Design review of an antibody Fv against a Catenovulum DUF3081 family protein

The binder covers a stretch of strands and adjoining loops on a DUF3081 family protein from Catenovulum, a surface that mixes acidic and polar side chains with exposed aromatic rings. All structures and outcomes here are computed predictions, untested by experiment.

Target sequence: MKNTLDSKYIYRIFSFIVEKGEKTPEGHVLNGLTAVEYQDGYIIEISDHKVTLTLGFHQSYQLDYKNQLELDDFMMKIEQISRDFKSTK

Starting design: VH: QVQLVQSGAEVKKPGSSVKVSCKSSGGSIRRSLVSWVRQAPGQGLDWMGGIIPLLGAAAYAQKFQGRVTISADIFSNTAYMELNSLTSEDTAVYFCARDVRLSPLVATIVWGQGTTVTVSS VL: QSALTQPPAVSGTPGQRVTISCSGSDSNIGDSSVNWYQQFPGTAPKLLIYSDDKRASVVPDRFSGSKSGTSASLAISGLQSEDEAEYYCAARDRSTGTQVFGGGTQLTVL

Modelled complex:
């Protein structure tokens, strides 16, 4: 998964979830994805509770997942959000 | 309960190096920012840098760039700060700090007890 | 040199409300969350407030934070003698990619 995502895209997805998602004690939730910002303000996460995408310093990111099926499901949720965001607005 | 325990006090000569450890007892540091902050006698807090072990990413304050190295060992749940080319101006208490999320509703930042480094000839 | 400016000292009497200001810039307070720390002599700082106005675990509700533009404020109501300490604001500064602290404010309870 090291060549299909970039940090600008990840941050746009994160921002969209925060803007349009339901606020909960955990963070913001949209399309089965939870967006969280850490207390120091440097680390952000997007998770569906099976897969976690973490973004930090120097545009670095990491995906934590157990298997390809769960990763594929997670990426489909991400892609759906990006379609909603990219629809001219 | 998360605690950060730092290595003991050090007395160093100018031109030498010091490496301070910061072990987290409870909760993995893997997904945390572990920061290093120092405080010279009678002075305020001075952020030196930090590391996010999961990402293998570290950042440093400009005044320390080139002299400080911050690292982490996820297996031992320990972060390290090494400061080189010491001068008397580096005499300070050195703290580590990490963010902690004990549950979705319980969040804080935990600080180590501090490590006194004295640099004298 | 601190990118965040705090008054060096404030004072109050028990039961009063005091505030501590923290002034920054668009690249720090204007762009990112503000934390507040309390430090007693000879001890490590403790987190009081994060994300501008959220109290950390076990912090009394008489401590509150706020932010407007490039300035932040810590308020302490019902001032008590044990509140006598040094207080620091902190924020990320996007222009340097680092965290910055204010110079600290000594609170004296008279």
């Amino acid at each position: 998964m090291k060549n299909t995502l970039d940090s600008k895209y990840i941050y746009r997805i994160f921002s969209f979830i925060v803007e349009k998602g339901e606020k909960t004690p955990e963070g913001h939730v949209l399309n089965g994805l939870t967006a969280v910002e850490y207390q120091d303000g440097y680390i952000i996460e997007i998770s569906d509770h099976k897969v976690t995408l973490t973004l930090g310093f120097h545009q670095s990111y990491q995906l934590d997942y157990k298997n390809q099926l769960e990763l594929d499901d997670f990426m489909m949720k991400i892609e759906q959000i990006s379609r909603d965001f990219k629809s001219t607005k | 309960q998360v605690q950060l325990v730092q290595s003991g006090a050090e007395v160093k000569k100018p031109g030498s190096s010091v490496k301070v450890s910061c072990k987290s007892s409870g909760g993995s540091i893997r997904r945390s920012l572990v920061s290093w902050v120092r405080q010279a006698p009678g002075q305020g807090l001075d952020w030196m840098g930090g590391i996010i072990p999961l990402l293998g990413a570290a950042a440093y304050a400009q005044k320390f760039q080139g002299r400080v190295t911050i690292s982490a060992d996820i297996f031992s749940n320990t972060a390290y700060m090494e400061l080189n080319s010491l001068t008397s101006e580096d005499t300070a208490v050195y703290f580590c700090a990490r963010d902690v999320r004990l549950s979705p509703l319980v969040a804080t930042i935990v600080w180590g007890q501090g490590t006194t480094v004295t640099v004298s000839s | 040199q601190s990118a965040l400016t705090q008054p060096p000292a404030v004072s109050g009497t028990p039961g009063q409300r005091v505030t501590i200001s923290c002034s920054g810039s668009d690249s720090n307070i204007g762009d990112s969350s503000v934390n507040w720390y309390q430090q007693f002599p000879g001890t490590a700082p403790k987190l009081l407030i994060y994300s501008d106005d959220k109290r950390a675990s076990v912090v009394p509700d008489r401590f509150s934070g706020s932010k407007s533009g490039t300035s932040a404020s810590l308020a302490i109501s019902g001032l008590q003698s044990e509140d006598e300490a040094e207080y620091y604001c902190a924020a990320r500064d996007r222009s340097t990619g680092t965290q910055v602290f204010g110079g600290g404010t000594q609170l004296t309870v008279l």

Numbering is sequential along each chain. Binder residues are labelled heavy or light, and all others belong to the target. Each candidate is built on and compared with the reference, the best design so far, which is initially the starting design.

The first candidate is heavy R31N with light R92M/G97N. Heavy Arg31 forms salt bridges with Glu45 and Asp64 and hydrogen-bonds to Thr54, light Arg92 contacts Gly41 and Tyr42, and light Gly97 grazes Tyr42. Swap these in and predicted binding ends up weaker. No reliable pose emerges, though lost charge pairing is a plausible cause.

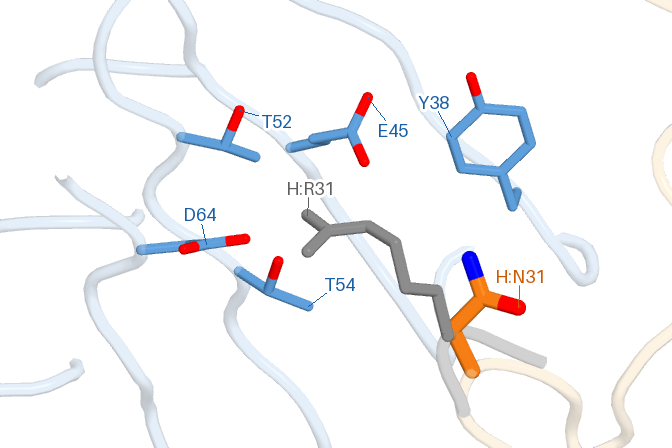
Heavy R31N near target Glu45, Thr54 and Asp64, with the old side chain gray, the new one orange and target residues blue. These views use one predicted model apiece and draw its polar contacts as dashes; some don't hold up in repeat predictions, and the text doesn't count them.

Heavy L54Y replaces a leucine resting against Thr54 and Gln62. The call is that predicted binding is down. The pose is uncertain, but this lone mutation suggests that a large, polar ring suits the spot less well than leucine.

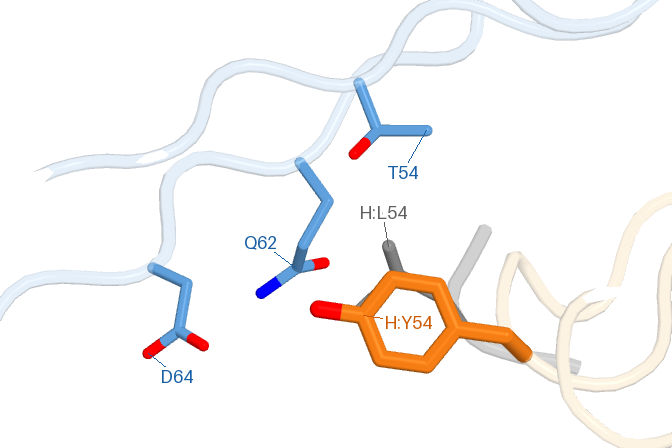
Heavy L54Y near target Thr54, Gln62 and Asp64.

Heavy R31M/A58W with light R92Q changes the same arginines and an alanine whose backbone hydrogen-bonds to His58. Once these are in the sequence, expected affinity is lower. No dependable placement is available to separate lost charge from added bulk.

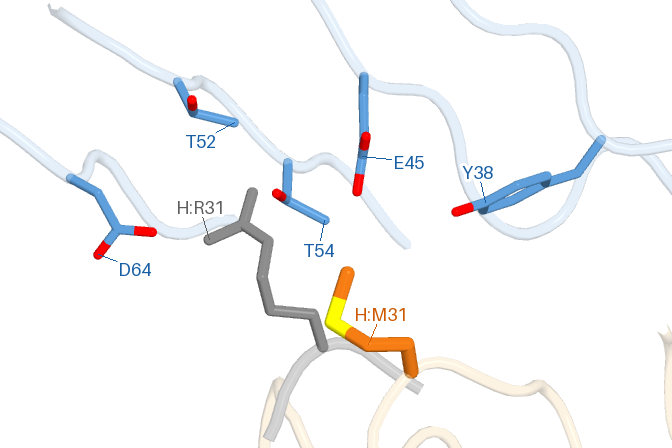
Heavy R31M near target Glu45 and Asp64.

Heavy R31F/I51F with light Y50E replaces the salt-bridging arginine, an isoleucine brushing Phe57 and a framework tyrosine lying against Gln39. In prediction, this variant looks like a worse binder than the reference. Its contacts are unresolved, but a more negative binder may suit this acidic surface poorly.

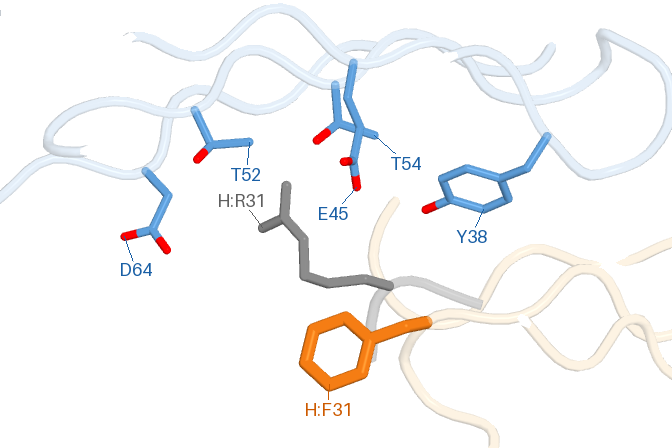
Heavy R31F near target Glu45 and Asp64.

Heavy I52A with light R92Q/Q99M alters an isoleucine packed against Ile43 and Phe57, plus light-chain neighbours of Tyr42. With these swapped in, the modelled binder ends up weaker. It has no settled pose, and alanine may leave a hydrophobic gap.

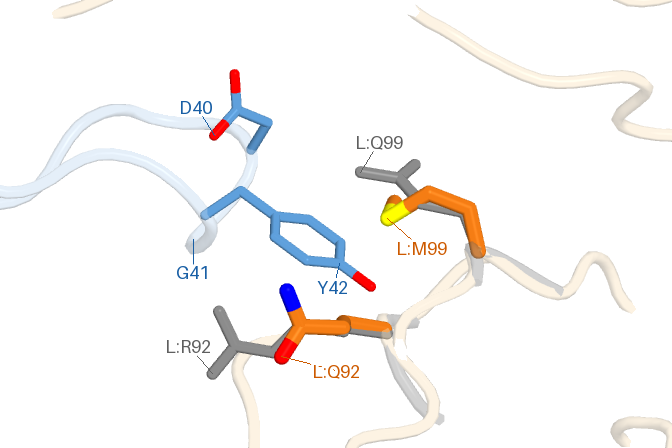
Light R92Q/Q99M, laid onto the reference pose, near target Gly41 and Tyr42.

Heavy L33E/I52V/D99S changes that isoleucine, a leucine touching Asp40, Tyr42 and Phe57, and an aspartate near the like-charged Asp40. Here computed binding is down. The geometry is unclear, but glutamate could bring back the repulsion that serine removes.

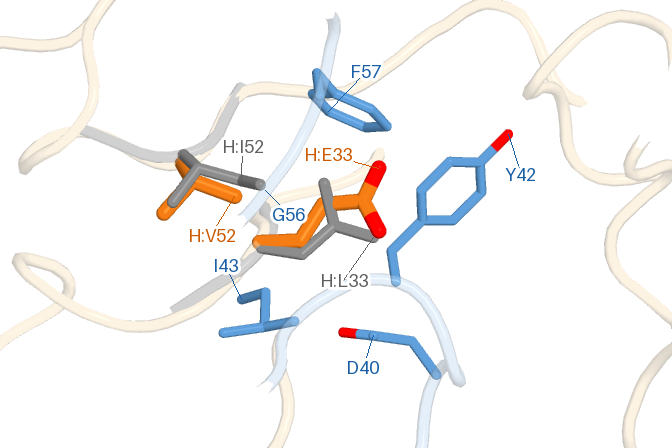
Heavy L33E/I52V, laid onto the reference pose, near target Asp40, Ile43 and Phe57.

Heavy S32Y/L54Q/L55F replaces a serine skimming Ile43 and both leucines over Thr54 and Gln62, of which heavy Leu55 also covers Gly56, Ser60 and Tyr61. With these in place, predicted affinity is lower. Disrupted leucine packing is a possible reason, with no firm pose to confirm it.

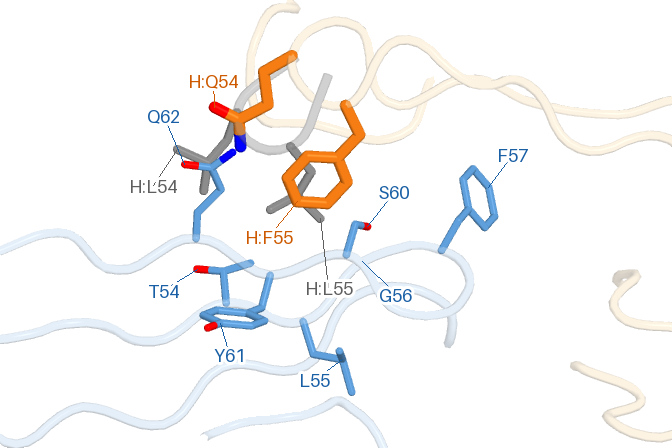
Heavy L54Q/L55F near target Thr54, Ser60, Tyr61 and Gln62.

Heavy R31Y/A57L/P104N changes the salt-bridging arginine, an alanine against Phe57 and a proline against Glu26. The modelled variant looks like a poorer binder than the reference. Its placement is doubtful, and as with the other replacements of heavy Arg31, lost charge may contribute.

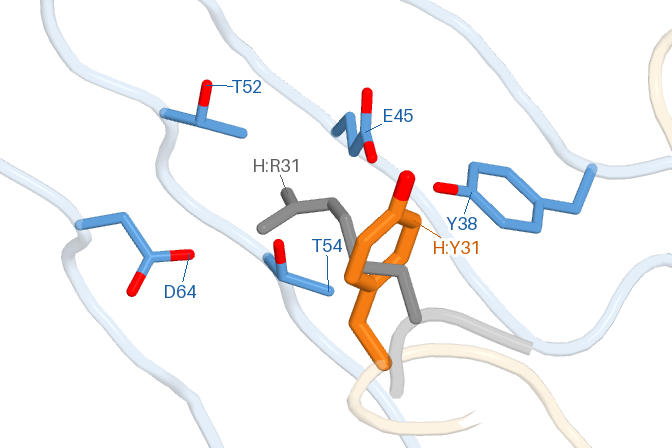
Heavy R31Y, laid onto the reference pose, near target Glu45 and Asp64.

Heavy I51W/R101I/P104N replaces that proline, the isoleucine brushing Phe57 and an arginine just reaching Val36 and Gln39. Swap these in and predicted binding ends up far weaker. Without a trustworthy pose, contacts cannot explain the size of the drop.

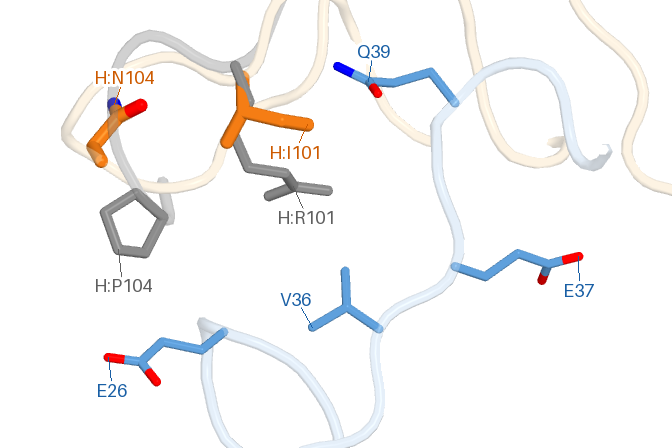
Heavy R101I/P104N, laid onto the reference pose, near target Glu26, Val36 and Gln39.

Light Q99T shortens a side chain that leans on Tyr42. The call is that predicted binding is sharply up, and this becomes the reference. Threonine hydrogen-bonds to Tyr42 through both backbone and side chain. Heavy Trp47 also settles against Tyr42, while heavy Leu55 leaves Thr54. The short hydroxyl-bearing residue probably turns a simple packing contact into a specific polar fit.

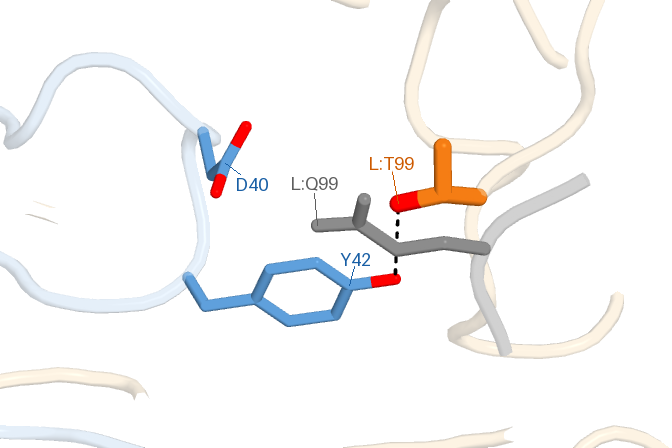
Light Q99T near target Asp40 and Tyr42.

Heavy I109Y replaces an isoleucine that now packs against Gln39. Once it is in the sequence, expected affinity is far lower. Tyrosine only grazes Gln39 and Asp40. Heavy Val100 loses its backbone hydrogen bond to Gln39, heavy Leu33 leaves Asp40, and heavy Trp47 leaves Tyr42. In this setting, the ring seems to disturb the fit around that target loop.

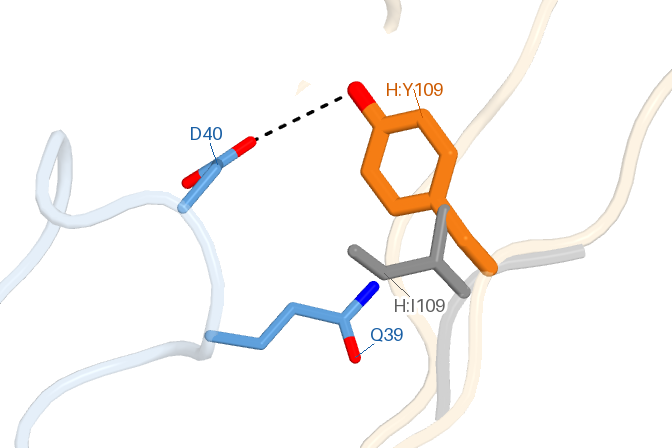
Heavy I109Y near target Gln39 and Asp40.

Heavy L55Y/R101Y/P104S changes the leucine over Gly56 and Ser60 to Gln62, the arginine now against Val36, and the proline on Glu26. In prediction, this looks like a much worse binder than the reference. The pose is unresolved, and crowding by the tyrosines is only a guess.

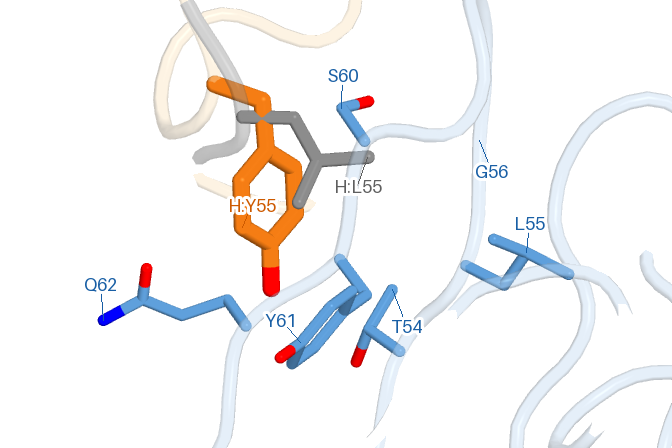
Heavy L55Y, laid onto the reference pose, near target Gly56, Ser60, Tyr61 and Gln62.

Heavy S35R/I52V with light N35D alters a serine with no stable contact, the isoleucine on Ile43, Gly56 and Phe57, and an asparagine hydrogen-bonded to the Gln39 backbone. With these swapped in, the modelled binder ends up far weaker. Heavy Arg35 pairs with Asp40, but light Asp35 puts a like charge beside it. Heavy Val52 misses Gly56, heavy Arg31 loses Thr54, heavy Trp47 loses Tyr42, and heavy Leu33 shifts from Asp40 to Gln39. Repulsion and looser packing may outweigh the new salt bridge.

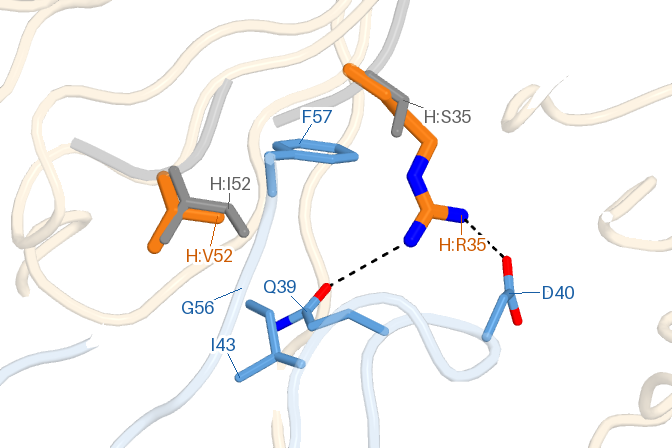
Heavy S35R/I52V near target Asp40, Ile43 and Phe57.

Heavy G50M/L102E/A107W replaces a glycine skimming Phe57, a leucine with no lasting contact and an alanine grazing Gln39. Here computed binding is up, and all three join light Q99T in the reference. Heavy Met50 lies against Tyr42 and Phe57, while the other two engage no more than before. Heavy Leu33 trades Asp40 and Phe57 for Gln39, heavy Trp47 leaves Tyr42, heavy Leu55 regains Thr54, and heavy Pro104 reaches Val36. Methionine plausibly fills space by the aromatic rings, although its effect is not isolated.

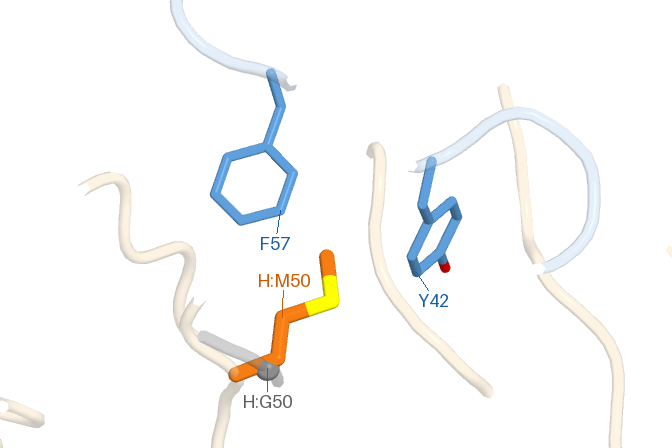
Heavy G50M near target Tyr42 and Phe57.

Heavy L55N with light S33Y/R94N changes the leucine over Thr54 and Ser60 to Gln62, a serine hydrogen-bonded to Asp40, and an arginine brushing Asp40. With these in place, predicted affinity is much lower. No clear pose results, and lost hydrophobic cover or lost hydrogen bonding could be responsible.

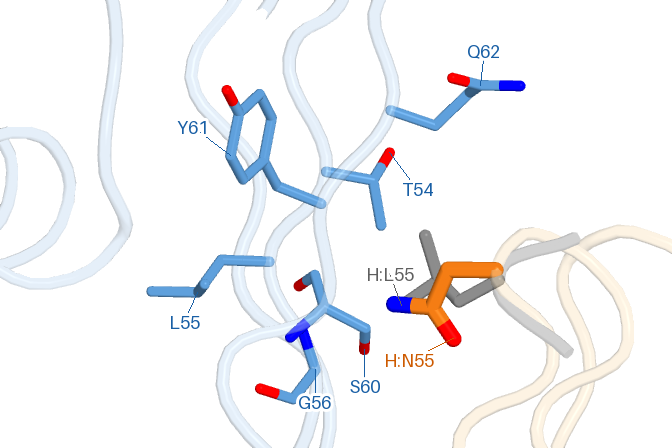
Heavy L55N, laid onto the reference pose, near target Thr54, Ser60, Tyr61 and Gln62.

Heavy I52A/D99R/E102T replaces the isoleucine on Ile43 and Phe57, an aspartate now hydrogen-bonded to Gln39, and a glutamate without a steady partner. The modelled variant looks like a far worse binder than the reference. Its contacts are uncertain, but the result fits a cost to shortening heavy Ile52.

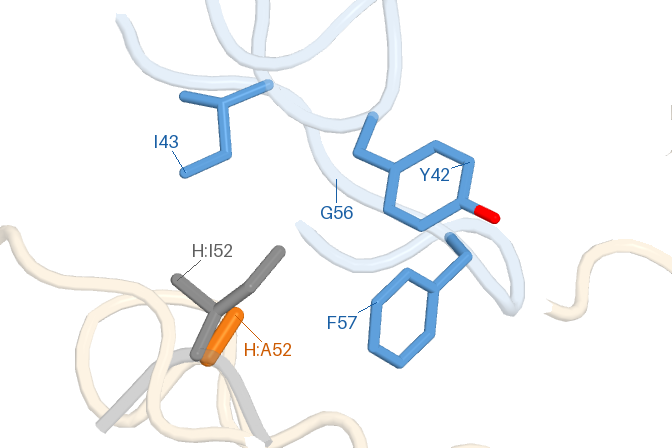
Heavy I52A, laid onto the reference pose, near target Ile43 and Phe57.

Heavy D99N/L105G/I109Y changes that aspartate and two residues that now make no consistent contact. Swap these in and predicted binding ends up stronger, so all three are kept. Heavy Asn99 hydrogen-bonds to Asp40, heavy Gly105 skims Pro25 and Glu26, and heavy Tyr109 has no stable partner. Heavy Arg101 hydrogen-bonds to Tyr38 and takes over Glu45 from heavy Arg31, which also loses Thr54. Heavy Leu33 returns from Gln39 to Asp40. Removing a negative charge near Asp40 and loosening the loop may both help. Heavy I109Y, harmful alone, is perhaps tolerated because that position no longer packs against Gln39.

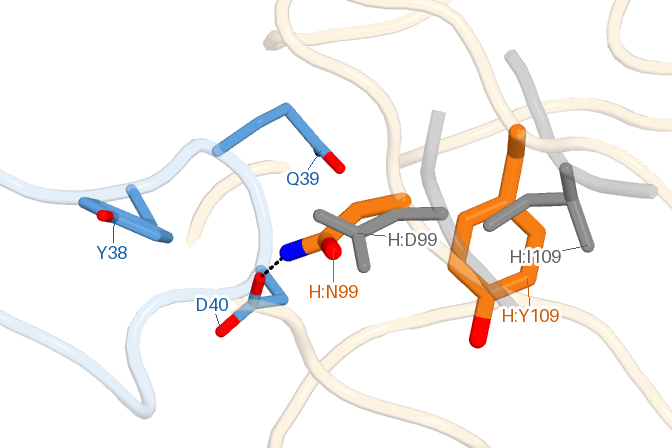
Heavy D99N/I109Y near target Tyr38, Gln39 and Asp40.

The best design carries heavy G50M/D99N/L102E/L105G/A107W/I109Y and light Q99T. Its interface is confidently modelled, and it is predicted to bind far better than the start.

Final design: VH: QVQLVQSGAEVKKPGSSVKVSCKSSGGSIRRSLVSWVRQAPGQGLDWMGMIIPLLGAAAYAQKFQGRVTISADIFSNTAYMELNSLTSEDTAVYFCARNVRESPGVWTYVWGQGTTVTVSS VL: QSALTQPPAVSGTPGQRVTISCSGSDSNIGDSSVNWYQQFPGTAPKLLIYSDDKRASVVPDRFSGSKSGTSASLAISGLQSEDEAEYYCAARDRSTGTTVFGGGTQLTVL

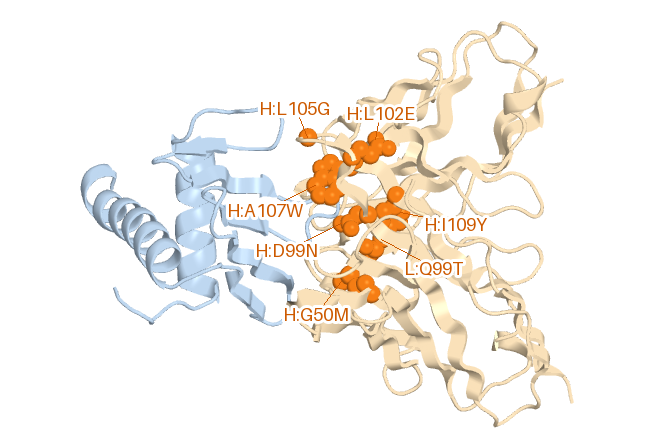
The final complex, with the target pale blue, the binder pale orange and the side chains that differ from the start as orange spheres.

The predictions favor a close fit around the target loop from Tyr38 to Tyr42. The clearest preference is threonine at light 99, hydrogen-bonded to Tyr42. With support only from combined mutations, they also favor methionine at heavy 50 against Tyr42 and Phe57, isoleucine at heavy 52, and neutral asparagine at heavy 99 beside Asp40. Over the strands they favor leucines at heavy 54 and 55, arginines at heavy 30 and 31 for Asp64, and arginine at heavy 101 for Glu45.

They disfavor tyrosine at heavy 54 and, less certainly, new acids near Asp40, while tyrosine at heavy 109 depends on its surroundings. Every candidate that replaces heavy Arg31, Ile52, Leu55, Arg101 or Pro104, or light Arg92, is predicted to bind worse. Each also carries other mutations, so these binder residues are prudent to keep, though none is shown to be essential.